# Substitutions in a minibinder against an HTH crp-type domain-containing protein

The target is the HTH crp-type domain-containing protein from Vibrio rotiferianus.

Target sequence: MASGIICSSFNVEGTNSMNATIFGPTSWLGASQLKLPININANIDELERTECILFPRDKIESISERNPLTYKWLYYSSSKSNICWIKSQHASLFDKYTRVAFCLSEISTQLPTIVGCNKTIKLSQKSLSNITGISRPRLNEVLKMLEEKGLISLNRESVTILNEPRLKQELHDVEPILAIE

Starting binder sequence: MKIEEKVERIIELFKMQGFEISKEFAEYIYKEIIEDLEIVTVEEAIEEYPLFVLMGKSDKELIEEE

All structures here are predicted, and every outcome is computed from their interfaces rather than measured.

Round 1. V53M is predicted to be tolerated, scoring level with the starting design, which remains the reference. On the binder's strand, valine rests against target Thr26, Trp28 and Phe55. Methionine trades the Phe55 contact for target Ile53 and keeps the backbone hydrogen bond to that residue, so one nonpolar side chain apparently stands in for another.

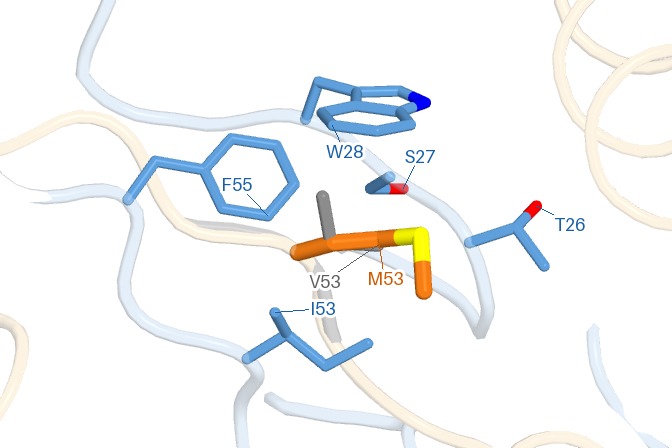
V53M, with the old side chain in gray, the new one in orange, and target Thr26, Trp28, Ile53 and Phe55 in blue. Dashes in these pictures mark polar contacts in a single prediction; the text follows the consensus of the predictions, so the two can differ.

Round 2. F14Y scores below the reference and is dropped. In the binder's first helix, Phe14 lies against target Trp28 and Trp73. The added hydroxyl may sit poorly between these aromatic rings, but the variant cannot be placed reliably on the target, so this is conjecture.

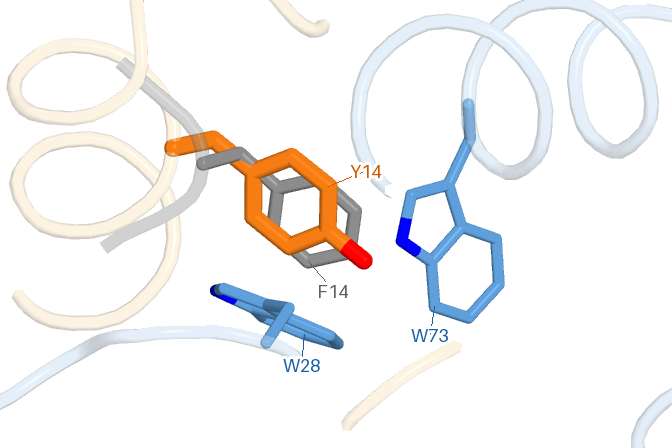
F14Y laid onto the earlier design's pose, beside target Trp28 and Trp73.

Round 3. Y28L comes out far ahead in the prediction and becomes the reference. Tyrosine, in the binder's second helix, contacts target Ile63 and Arg66 and hydrogen-bonds to the arginine. Leucine gives up that bond but keeps both contacts and adds target Asn67, while binder Gln17 gains hydrogen bonds elsewhere. The fit of a smaller aliphatic group seems to matter more here than the hydroxyl's bond.

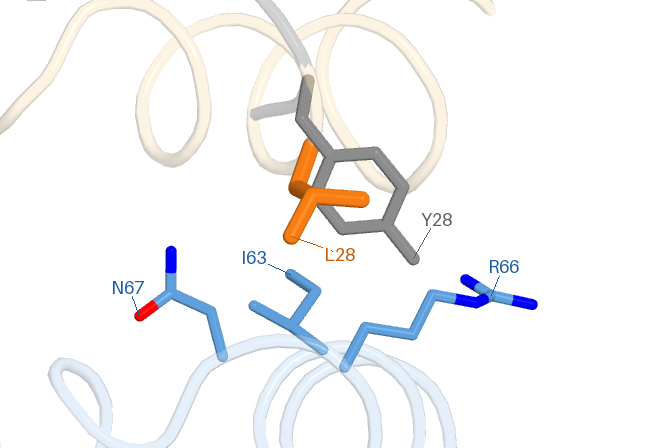
Y28L with target Ile63, Arg66 and Asn67.

Round 4. I33Q is predicted to be damaging and is not kept. Isoleucine, also in the second helix, touches target Phe55 and Lys59, whereas glutamine retains only Phe55. A polar amide is probably a poorer partner for an aromatic ring and the hydrocarbon stem of a lysine.

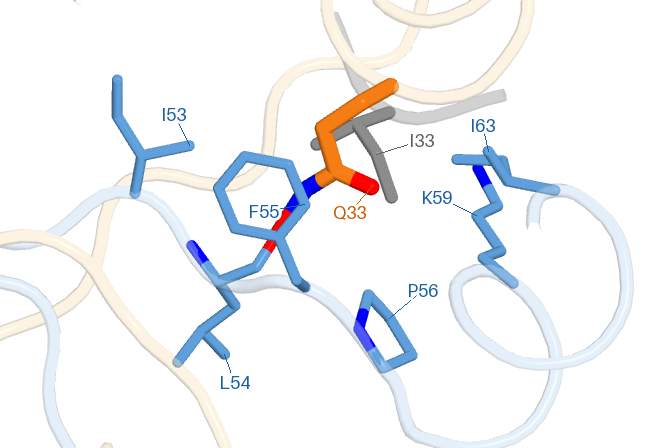
I33Q near target Phe55, Lys59 and Ile63.

Round 5. V53N scores far below the reference, so valine stays. It contacts target Thr26, Trp28 and Phe55 while its backbone pairs with target Ile53; the asparagine variant yields no trustworthy arrangement. Asparagine is polar and less suited to strands, and either property could explain why it fares worse than methionine.

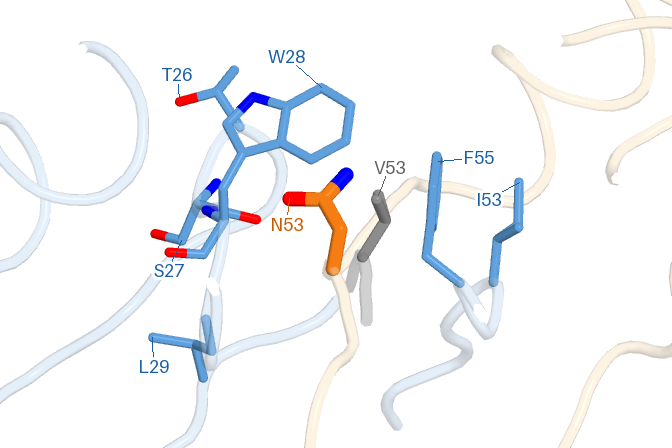
V53N among target Thr26, Trp28, Ile53 and Phe55.

Round 6. D59Q is predicted to be advantageous and joins Y28L in the reference. Aspartate, in the binder's fourth helix, only grazes target Thr26, while glutamine settles against it, plausibly helped by its extra length and lack of charge. Meanwhile, binder Gln17 shifts contacts from target Pro25 and Thr26 toward Tyr76 and Ser77, so the gain may not be wholly local.

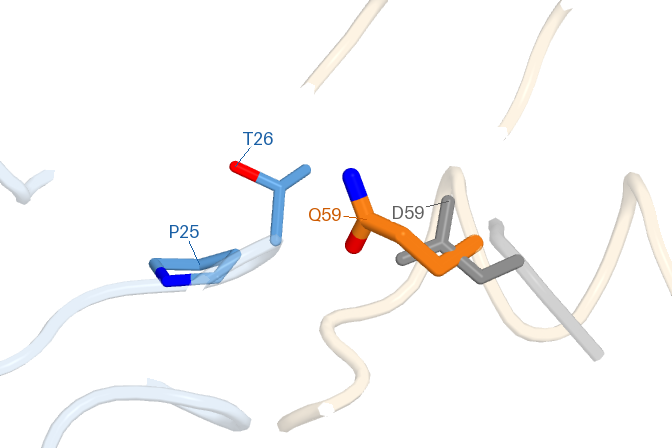
D59Q beside target Pro25 and Thr26.

Round 7. I33A comes out far behind in the prediction and is discarded. Alanine loses isoleucine's contact with target Phe55 and scarcely reaches Lys59. Its binder neighbours Phe25, Ile29 and Glu32 lose contacts too. Together with I33Q, this suggests that nonpolar bulk here helps seat the whole second helix.

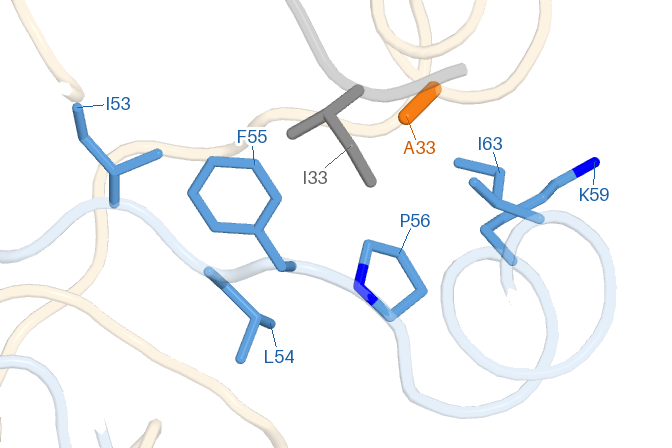
I33A with target Phe55, Lys59 and Ile63.

Round 8. V53N, now in the presence of D59Q, again scores far below the reference and is dropped. Valine here sits against target Thr26, Trp28 and Ile53, while the variant's placement is once more uncertain. The change in the fourth helix does not appear to offset a polar residue on the strand.

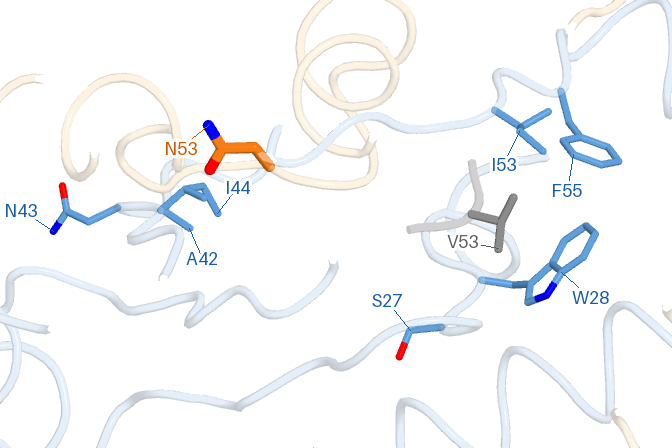
V53N laid onto the earlier design's pose, with target Ser27, Trp28, Ile53 and Phe55.

Round 9. V40G scores above the reference and is carried forward with Y28L/D59Q. This binder loop residue keeps its backbone hydrogen bond with target Cys52 but loses its side-chain contact with target Leu54. Elsewhere, binder Gln17 moves from target Tyr76 back to Pro25 and Thr26. The local contacts do not explain the gain, though glycine's flexibility may let the loop relax.

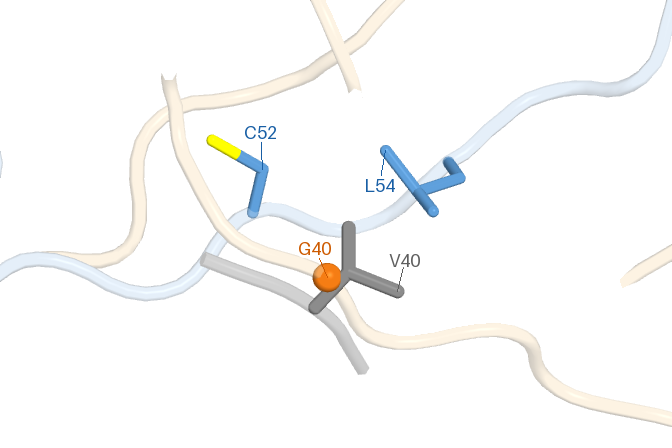
V40G beside target Cys52 and Leu54.

Round 10. L13F is predicted to be strongly damaging and is left behind. Leucine, in the first helix, only brushes target Ile53, whereas phenylalanine presses against target Thr26 and Trp28. Binder Gln17 loses hydrogen bonds to the target backbone at Pro25 and Ser27. The ring may crowd this region, in which case the added contact comes at the expense of fit.

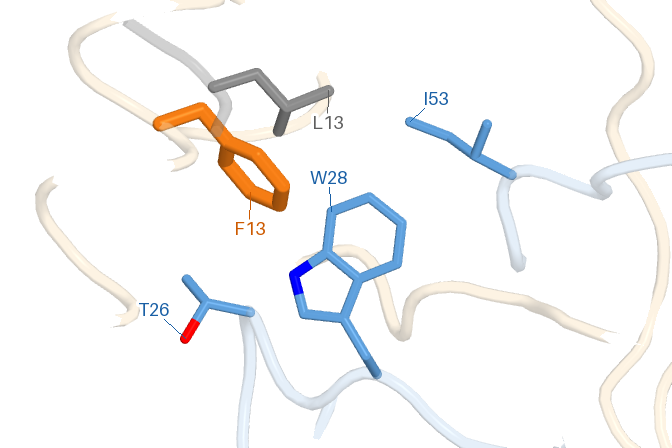
L13F with target Thr26, Trp28 and Ile53.

Round 11. V53N, this time alongside V40G, comes out behind in the prediction, and valine is retained. Asparagine keeps the contact with target Trp28 and the backbone pairing with Ile53, and adds hydrogen bonds to the target backbone at Thr26 and Ser27. It loses valine's packing against target Ile53, however, and the new bonds probably do not repay the cost of taking an amide out of water.

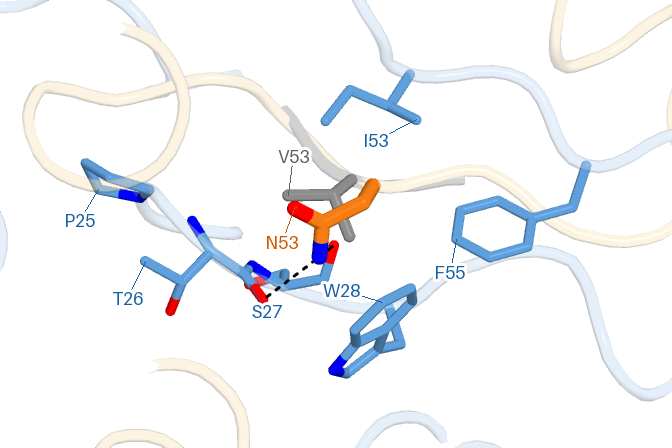
V53N near target Thr26, Ser27, Trp28 and Ile53.

Round 12. G56N scores far below the reference and is not adopted. Glycine, in the loop after the binder's strand, lightly touches target Ser3, Gly4 and Pro25. Asparagine lies against Pro25, and binder Gln17 loses its bonds to target Pro25 and Ser27. The loop may need glycine's small size or unusual backbone angles.

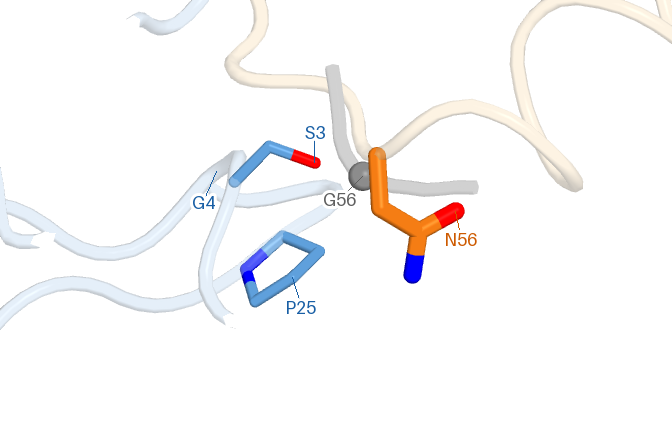
G56N beside target Ser3, Gly4 and Pro25.

Round 13. I63V is predicted to be damaging, and the reference stands. Both side chains reach target Ile53 from the binder's fourth helix, so the local contacts offer no clear explanation. Valine, one carbon smaller, may cover that nonpolar residue less fully.

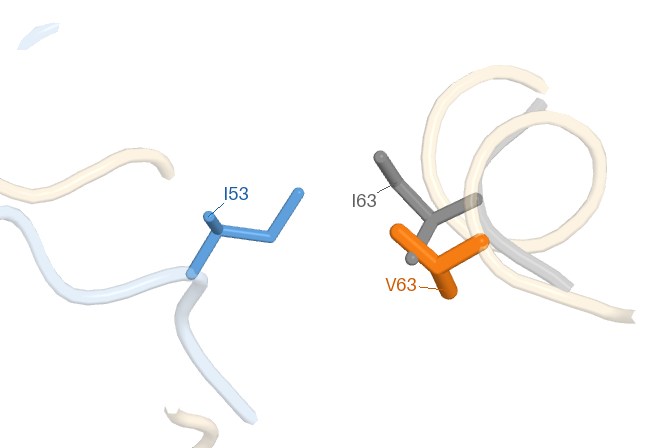
I63V with target Ile53.

Round 14. L54I comes out far behind in the prediction and is set aside. From the binder's strand, leucine nestles among target Gly4, Ile6, Phe23, Gly24, Leu29 and Thr50. Isoleucine keeps most of these, exchanges Thr50 for Pro25 and adds a backbone bond with target Ser27. These changes hardly account for so large a drop; branching nearer the backbone may fit the pocket poorly.

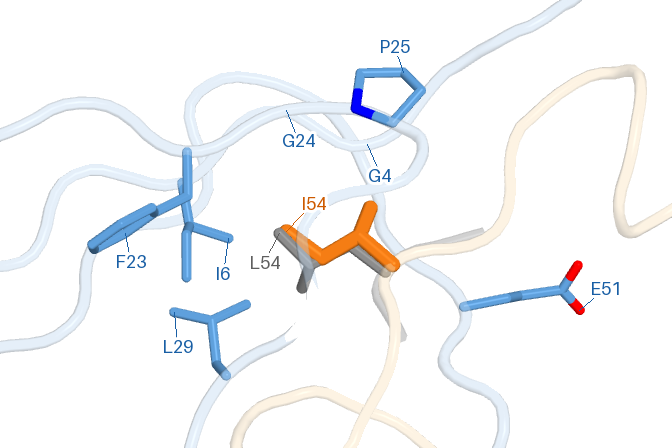
L54I among target Gly4, Ile6, Phe23, Gly24, Pro25 and Leu29.

Round 15. I39E is predicted to be severely damaging and is dropped. Isoleucine, in the loop after the binder's second helix, lies across target Glu51 and Ile53. Glutamate loses that packing and brings a negative charge close to Glu51, so repulsion likely compounds the loss of nonpolar contact.

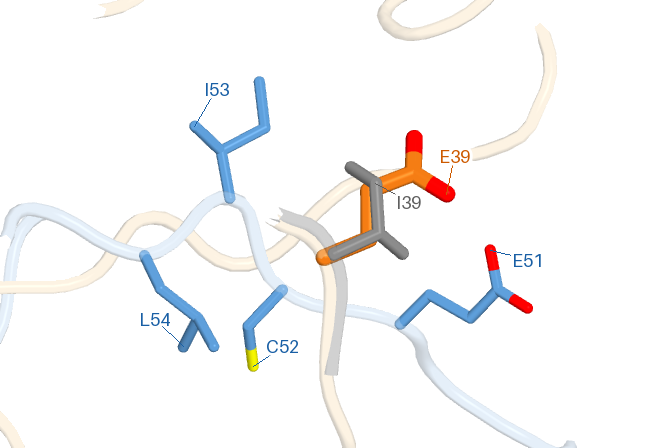
I39E near target Glu51 and Ile53.

Round 16. F25M scores far below the reference and is not kept. From the second helix, phenylalanine spans target Ile63, Asn67, Leu69, Thr70 and Trp73, while methionine reaches only Thr70 and Trp73. A slender, flexible chain seems unable to replace the broad ring, although both are hydrophobic.

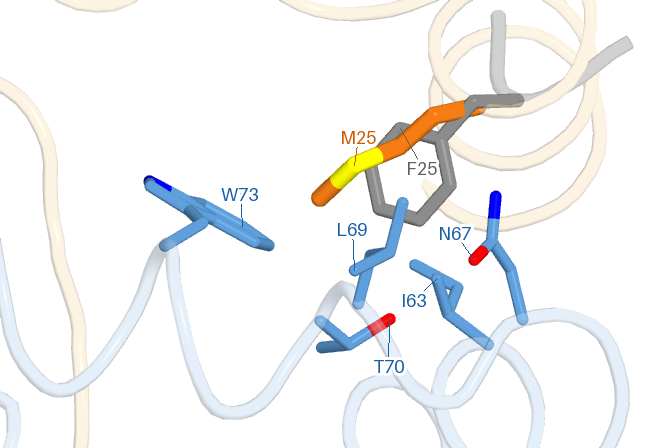
F25M with target Ile63, Asn67, Leu69, Thr70 and Trp73.

The best design overall carries Y28L/V40G/D59Q. It scores far above the starting binder, and its interface is predicted with confidence.

Final binder sequence: MKIEEKVERIIELFKMQGFEISKEFAELIYKEIIEDLEIGTVEEAIEEYPLFVLMGKSQKELIEEE

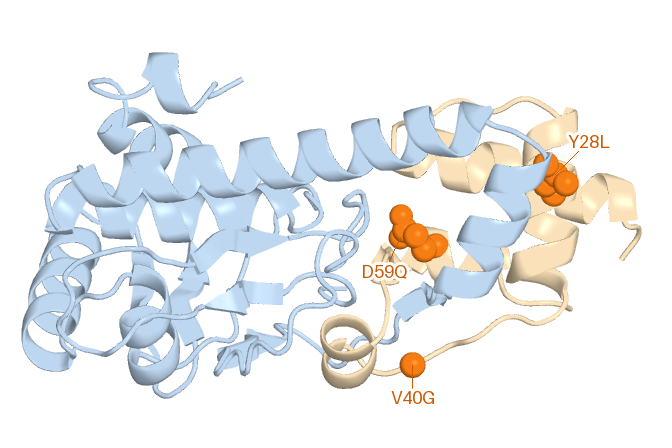
The whole final complex, with the target in pale blue, the binder in pale orange and the Y28L/V40G/D59Q side chains as orange spheres.

Against this target, the predictions favor backbone pairing surrounded by closely fitted nonpolar side chains. Binder Glu38, Gly40, Leu51, Val53 and Met55 hydrogen-bond to the target backbone from Glu51 to Phe55. On the binder's strand, position 53 suits a nonpolar residue, valine or methionine, beside target Trp28, and position 54 prefers leucine to its isomer. Binder Ile39 and Ile63 both cover target Ile53.

In the binder's helices, the predictions favor phenylalanine at positions 14 and 25 against target Trp73, leucine at 28 beside target Ile63 and Arg66, isoleucine at 33 on target Phe55, and glutamine at 59 near target Pro25. Glycine is preferred at loop positions 40 and 56.

They disfavor polar groups at binder positions 14, 33 and 53, a negative charge at 39 next to target Glu51, smaller side chains at 25, 33 and 63, and added bulk at 13 or 56. In these models, a side chain of suitable shape and polarity appears to count for more than an extra contact or hydrogen bond.